# Nanobody substitutions at the surface of a thioredoxin-like protein

The target was a thioredoxin-like protein from Oryzihumus leptocrescens. Its site comprised one face of a helix and the neighbouring loops and strands. Every structure and binding outcome described here was computed, and none was measured.

Target sequence: MRSDDGRVTVELLVVRDCAHAEAAGIVLAHALAAEGLAPDFEVVLVDTAEQAQARRFVGSPSFVVDGRDLFESPDAVPGVACRVYGTARGLSGLPDESELRLALRAALED

Starting nanobody (VHH) sequence: DVQLVESGGGLVQPGGSLRLSCAASESIFRSIFMAWYRQGPGEQRELVAVISRSGLTIYADSVKGRFTISRDNAKNMVYLLMSNLRPEDTAVYYCNRLRPDPWGQGTQVTVSS

Residues were numbered sequentially along each chain, without an antibody numbering scheme. On the target, the helical face ran from Ala21 to Ala33, and a loop carrying Pro39, Asp40 and Phe41 led into a strand at Glu42 and Val43. All substitutions were in the binder. Each mutant was made from the running best, initially the starting nanobody, and compared with it.

## CDR3 position 98 and CDR2 position 54

The mutant combining R30S in CDR1 with L98F in CDR3 was predicted to bind worse. It lost a positive charge and gained an aromatic ring, but neither it nor the starting nanobody could be placed reliably on the target, so contacts offered no explanation.

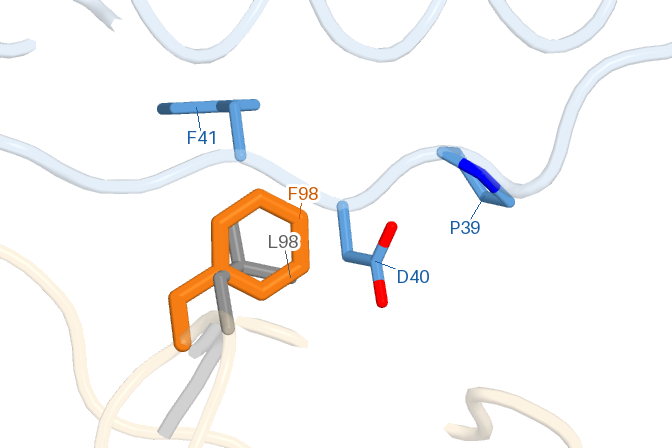
L98F near target Pro39, Asp40 and Phe41, with the old side chain in gray, the new one in orange and target residues in blue. Here and below, any dashes link polar atoms that lie close in one sampled model; the text goes by what most predictions agree on, which may be fewer bonds.

S54N, which exchanged a small CDR2 hydroxyl for a larger amide, also gave a weaker modelled interaction. The binding geometry remained uncertain, and the starting nanobody stayed the running best.

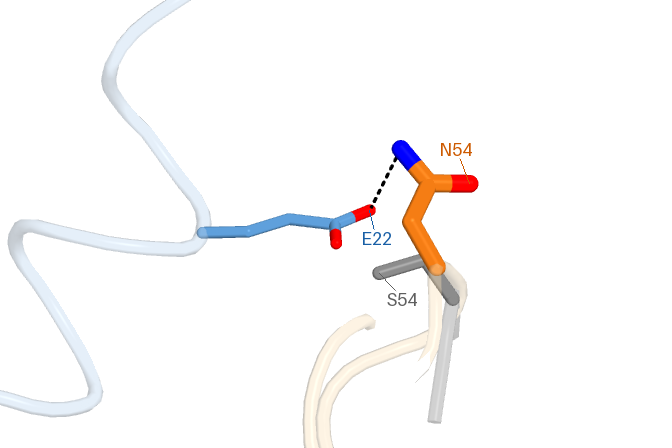
S54N beside target Glu22.

With Y59F in CDR2 and L98M in CDR3, the modelled interface improved greatly, and this mutant became the running best. The nanobody now took up a defined position. Its Met98 lay against target Phe41 and formed a main-chain hydrogen bond with the backbone of target Val43, while Phe59 only grazed target Pro39. Flexible, unbranched methionine may have fitted the aromatic ring better than leucine, although the gain could not be divided between the two substitutions.

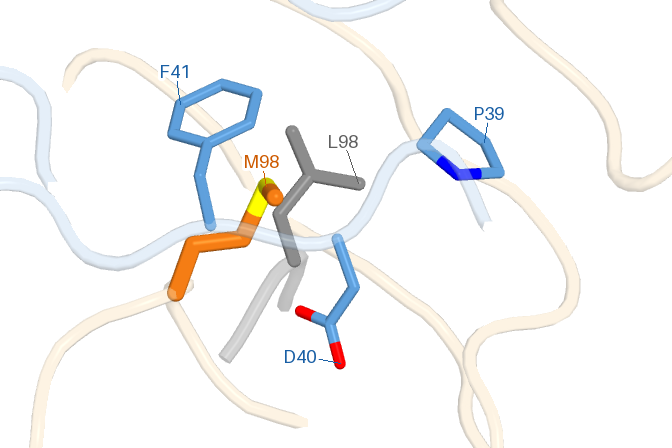
L98M with target Pro39, Asp40 and Phe41.

The S54K mutant was expected to be a much weaker binder. Ser54 had hydrogen-bonded to target Glu22 through its backbone and its hydroxyl, and with lysine no dependable complex emerged. A positive charge might seem suited to a glutamate, but the short hydroxyl probably offered a geometry that the long amine could not reproduce.

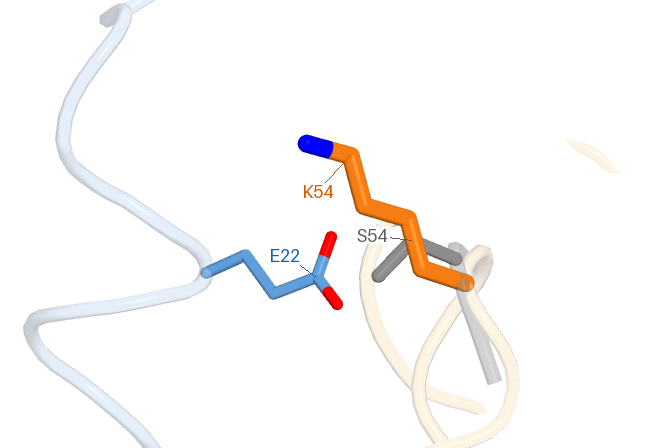
S54K next to target Glu22.

The modelled interface deteriorated when S54E and I58V in CDR2 were combined with P100F in CDR3. Glu54 kept the backbone hydrogen bond to target Glu22 but brought like charges together, a plausible penalty. Val58 retained the contacts of isoleucine with target Ile26, Ala29 and Pro39 and added His30. Phe100 found no stable partner, whereas proline had brushed target Glu42 and Val43. Binder Met98 also lost its backbone bond to the target strand, although Tyr37 gained a hydrogen bond to target Asp40.

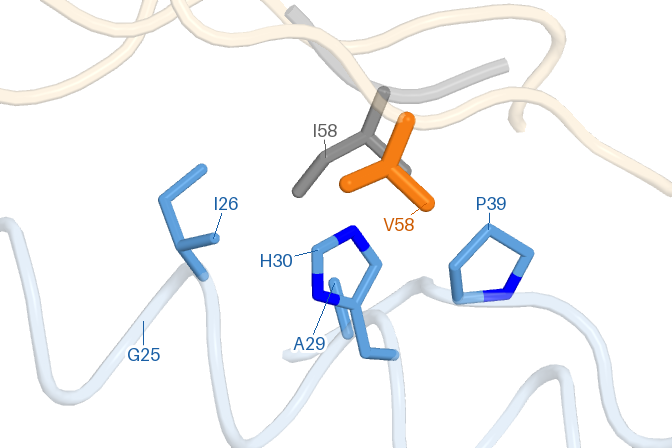
I58V among target Ile26, Ala29, His30 and Pro39.

## CDR1 and CDR2 along the target helix

F33Y in CDR1, paired with the reversion M98L, made the modelled interaction much weaker. Phe33 had rested on target Glu22, Gly25, Phe41 and Val43, between helix and strand. Tyr33 hydrogen-bonded to the target backbone at Ala21, Glu22 and Gly25 but left Val43. Leu98 touched target Pro39 and Phe41 without the backbone bond that Met98 had made. The nanobody shifted, losing framework contacts with target Arg7 and Asp40. The new hydrogen bonds apparently did not compensate, though either substitution could have caused the loss.

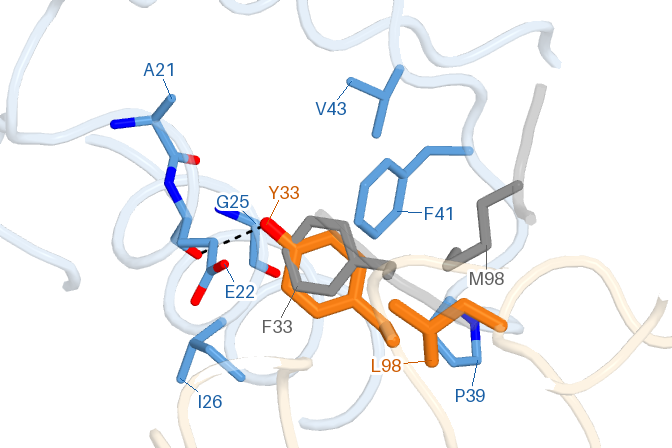
F33Y and M98L with target Ala21, Glu22, Gly25, Pro39, Phe41 and Val43.

I58A alone was predicted to bind better and was carried forward. Ile58 had spanned target Ile26, Ala29 and Pro39, whereas Ala58 sat against target His30. The nanobody moved so that its Phe33, Val50 and Ser52 all reached target Ile26, at the expense of contacts with target Ala21, Arg7 and Asp40. Trimming the side chain probably allowed neighbouring residues to settle around this hydrophobic part of the helix.

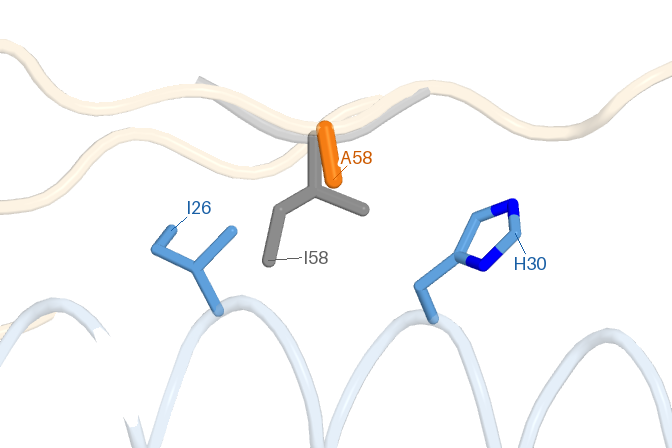
I58A near target Ile26 and His30, with the previous binder superimposed on the new pose.

R30S, R53K and D101S together left predicted binding essentially unchanged and were not retained. Binder positions 30 in CDR1 and 101 in CDR3 had no persistent target contact before or after, and lysine at CDR2 position 53 skimmed target Glu22 just as arginine had. Binder Arg99 lost its contact with target Glu42. The neutral result was consistent with changes at the margin of the interface.

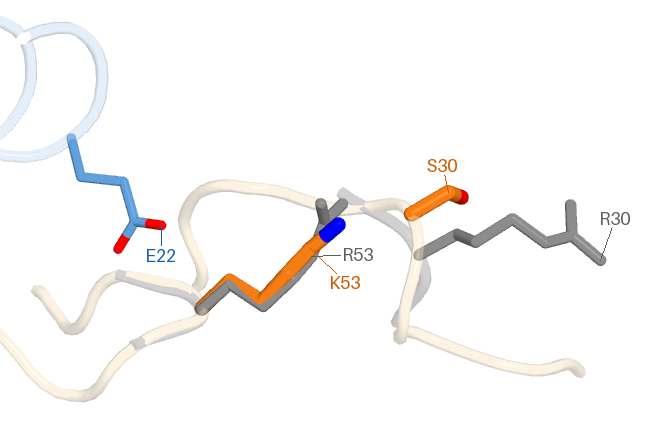
R53K and R30S, shown with target Glu22.

A58S weakened the modelled interaction. The alanine methyl group had been seated against target His30, while serine made only glancing contact with target Ile26 and His30. Small size was therefore not sufficient here. The hydroxyl may have been costly to remove from water without a target hydrogen bond in return.

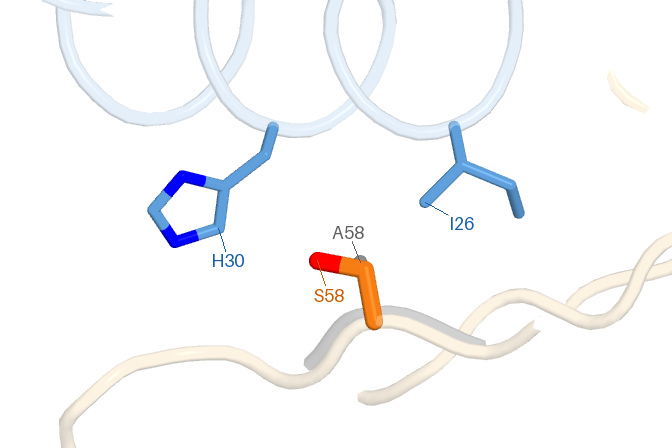
A58S beside target Ile26 and His30.

## Contacts around target Phe41 and Glu22

The M98G mutant was predicted to bind far worse. In the running best, Met98 had covered a hydrophobic patch formed by target Ala29, Pro39 and Phe41, and with glycine the nanobody no longer had a well-defined position. This single substitution showed that position 98 mattered in the model, presumably through nonpolar packing, although added loop flexibility could also have contributed.

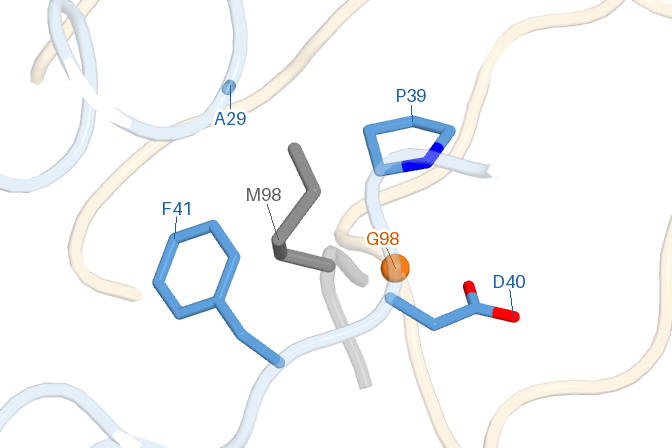
M98G with target Ala29, Pro39, Asp40 and Phe41.

With S52W, S54D and P100M, the modelled interface deteriorated sharply. Both CDR2 serines had hydrogen-bonded to target Glu22, Ser52 had also touched target Ile26, and Pro100 had leaned on target Asp40. The mutant could not be placed with confidence. A bulky indole and a negative charge seemed poorly suited to the space around the glutamate, but their separate effects were unresolved.

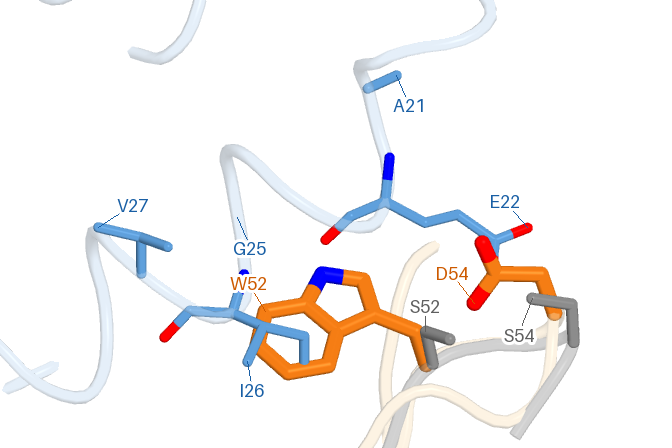
S52W and S54D near target Glu22, Gly25 and Ile26, with the mutant superimposed on the earlier pose.

The combination of I32Y and F33Y in CDR1 with R53P in CDR2 was expected to be a much weaker binder. Tyr32 gave up the contact that isoleucine had made with target Glu22, while Pro53 engaged that residue more fully than arginine had. Tyr33 again hydrogen-bonded to the target helix backbone, this time losing both Phe41 and Val43. Its hydroxyl may have drawn the ring away from these hydrophobic partners, though the other substitutions could also have been responsible.

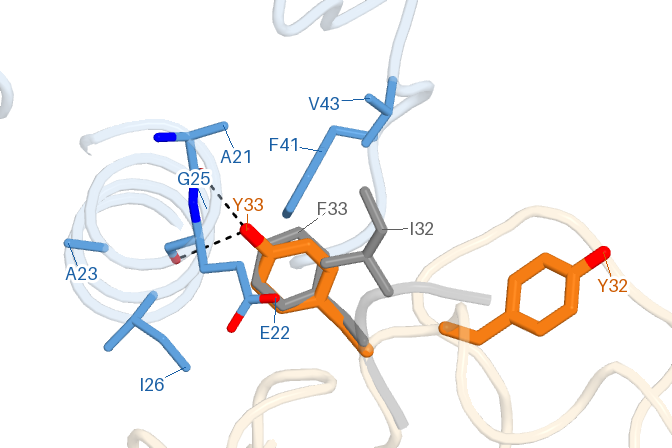
F33Y and I32Y with target Ala21, Glu22, Gly25, Ile26, Phe41 and Val43.

The modelled interaction also became far weaker with F33W, V50T and P100I. No reliable arrangement remained to compare with the earlier contacts of Phe33 between helix and strand, Val50 with target Ile26, and Pro100 with target Asp40. Tryptophan may have been too large for its space, and threonine put a polar group at a previously nonpolar CDR2 contact.

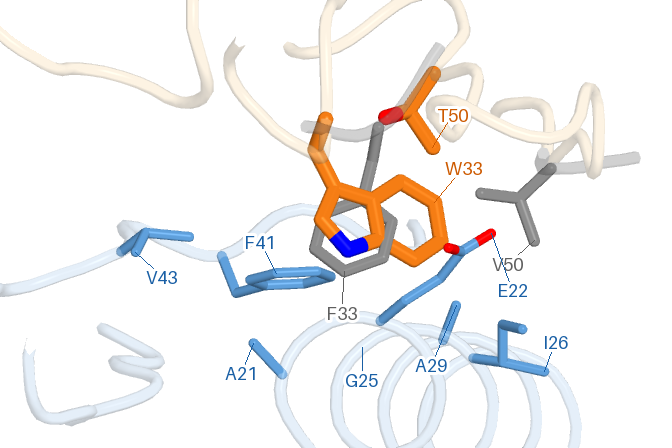
F33W and V50T among target Glu22, Gly25, Ile26, Phe41 and Val43.

## CDR3 and the target loop, CDR2 and the helix

The mutant carrying R30S, P100V and D101S was predicted to bind better and became the running best. None of the new side chains held a lasting target contact, and the contact of Pro100 with target Asp40 disappeared. Instead, framework Tyr37 packed against and hydrogen-bonded to target Asp40, and Ile32 reached target Ala21, while some CDR2 packing on target Ala23 and Ile26 was lost. The benefit thus appeared indirect. The earlier neutral mutant containing R30S and D101S pointed towards P100V, perhaps through a less constrained CDR3, but it had also carried R53K and so did not isolate the cause.

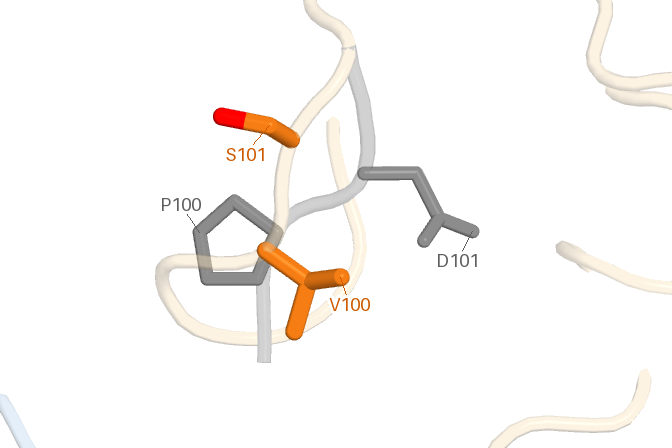
P100V and D101S, with the previous binder superimposed on the new pose and no target residue near enough to be drawn.

S52D with R53N caused a large deterioration of the modelled interface. Ser52 had hydrogen-bonded to target Glu22, with Arg53 at the fringe of the same residue, and the mutant had no settled binding geometry. Adding a carboxylate while removing a neighbouring positive charge probably made CDR2 unfavourable to the glutamate.

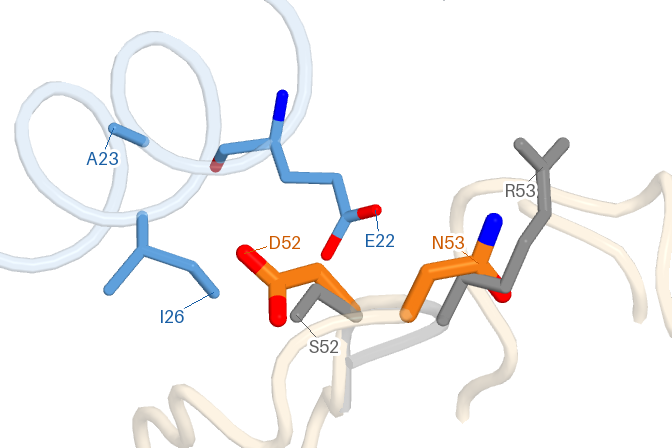
S52D and R53N near target Glu22, Ala23 and Ile26, with the mutant superimposed on the earlier pose.

Much worse binding was predicted for the reversions F59Y and M98L together with R99S. Arg99 in CDR3 had formed a salt bridge with target Asp40 and lain along both that residue and target Phe41, whereas Ser99 scarcely reached the aspartate. Binder Tyr37 lost its hold on the aspartate as well. Leu98 still touched target Phe41, and Tyr59 gained a hydrogen bond from its backbone to target His30. Loss of the polar contacts at Asp40 was a plausible cause, though the reversions may have added to it.

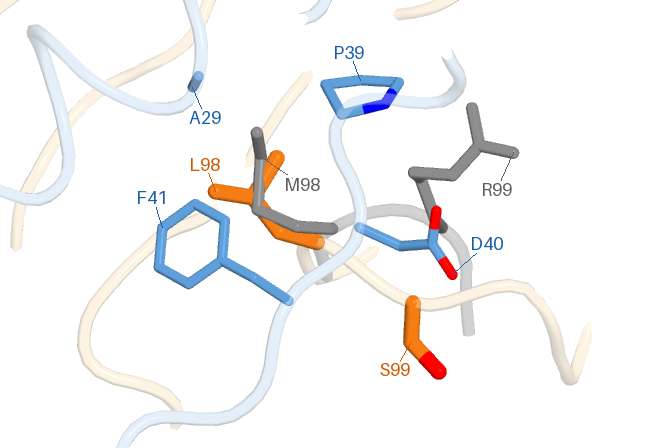
M98L and R99S with target Ala29, Pro39, Asp40 and Phe41, the previous binder being superimposed on the new pose.

F33Y, S52G and T57M yielded a mutant expected to be a weaker binder. Gly52 lacked the hydroxyl that had bonded to target Glu22 and made only faint contact with the helix. Met57 preserved the CDR2 hydrogen bond to target His30, as befitted a bond made by the binder's backbone. Tyr33 bonded to the target backbone at Ala21 and Gly25 and here kept Phe41 and Val43, but lost Ile26. Either the missing serine bond or the altered ring packing could have explained the result.

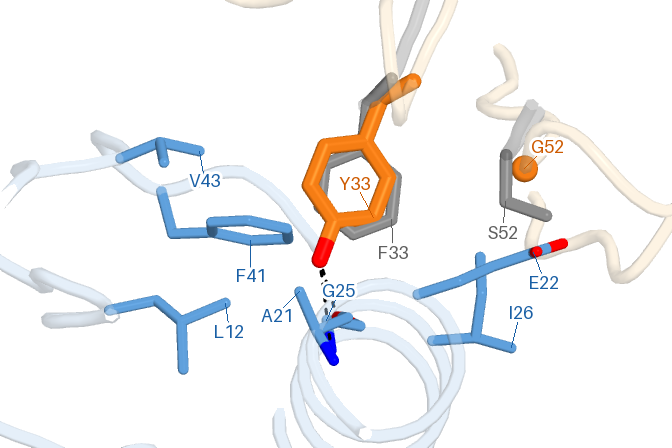
F33Y and S52G with target Ala21, Glu22, Gly25, Ile26, Phe41 and Val43.

With F33I, L56Y and F59Y, the modelled interaction became much weaker, and the nanobody's placement was again uncertain. Branched isoleucine probably could not cover the surface that the flat Phe33 ring had spanned. Tyrosine also added bulk and polarity where CDR2 Leu56 had met target Ile26, and restored a hydroxyl where Phe59 had lightly touched target Ala33 and Pro39. The three effects could not be separated.

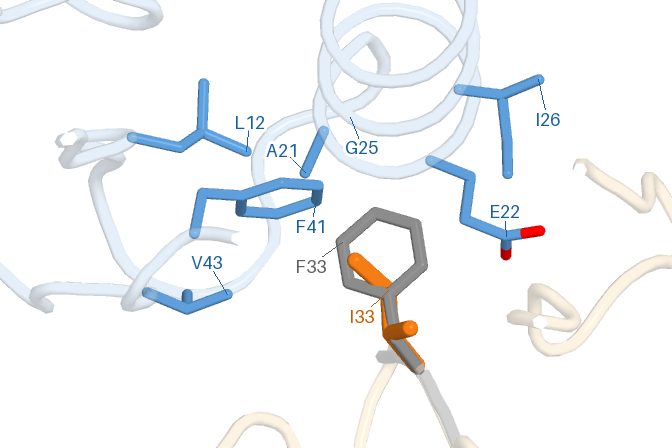
F33I among target Glu22, Gly25, Ile26, Phe41 and Val43, with the mutant superimposed on the earlier pose.

## The complete interface

The best design overall carried R30S, I58A, Y59F, L98M, P100V and D101S. It had a confidently modelled interface and was predicted to bind far better than the starting nanobody.

Final sequence: DVQLVESGGGLVQPGGSLRLSCAASESIFSSIFMAWYRQGPGEQRELVAVISRSGLTAFADSVKGRFTISRDNAKNMVYLLMSNLRPEDTAVYYCNRMRVSPWGQGTQVTVSS

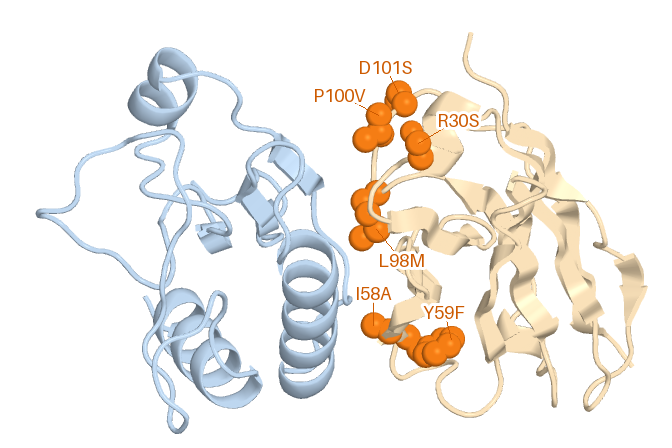
The final complex, with the target in pale blue, the binder in pale orange and side chains that differ from the start as orange spheres.

Along the helix, the predictions favored small hydrogen-bond donors, Ser52 and Ser54, facing target Glu22. Every mutant that replaced either serine fared worse, including one that offered a complementary positive charge. Binder Phe33 bridged the helix to target Phe41 and Val43. Mutants with tyrosine, tryptophan or isoleucine there were all disfavored, although each carried other substitutions. Binder Ile32 and Leu56 supplied nonpolar packing on the helix, and the Thr57 backbone bonded to target His30. At position 58, small, nonpolar alanine was preferred to both isoleucine and serine.

At the loop, the predictions favored methionine at binder position 98 against target Phe41, and Arg99 and Tyr37 as charged and polar partners for target Asp40. Framework Leu47 and Ala60 covered target Pro39, and Gln44 hydrogen-bonded to target Arg7. The changes to avoid, on this computed evidence, were bulk or charge in place of the serines at Glu22, removal of the side chain at position 98 and, less certainly, loss of the salt bridge to Asp40 or the exchange of Phe33 packing for extra hydrogen bonds.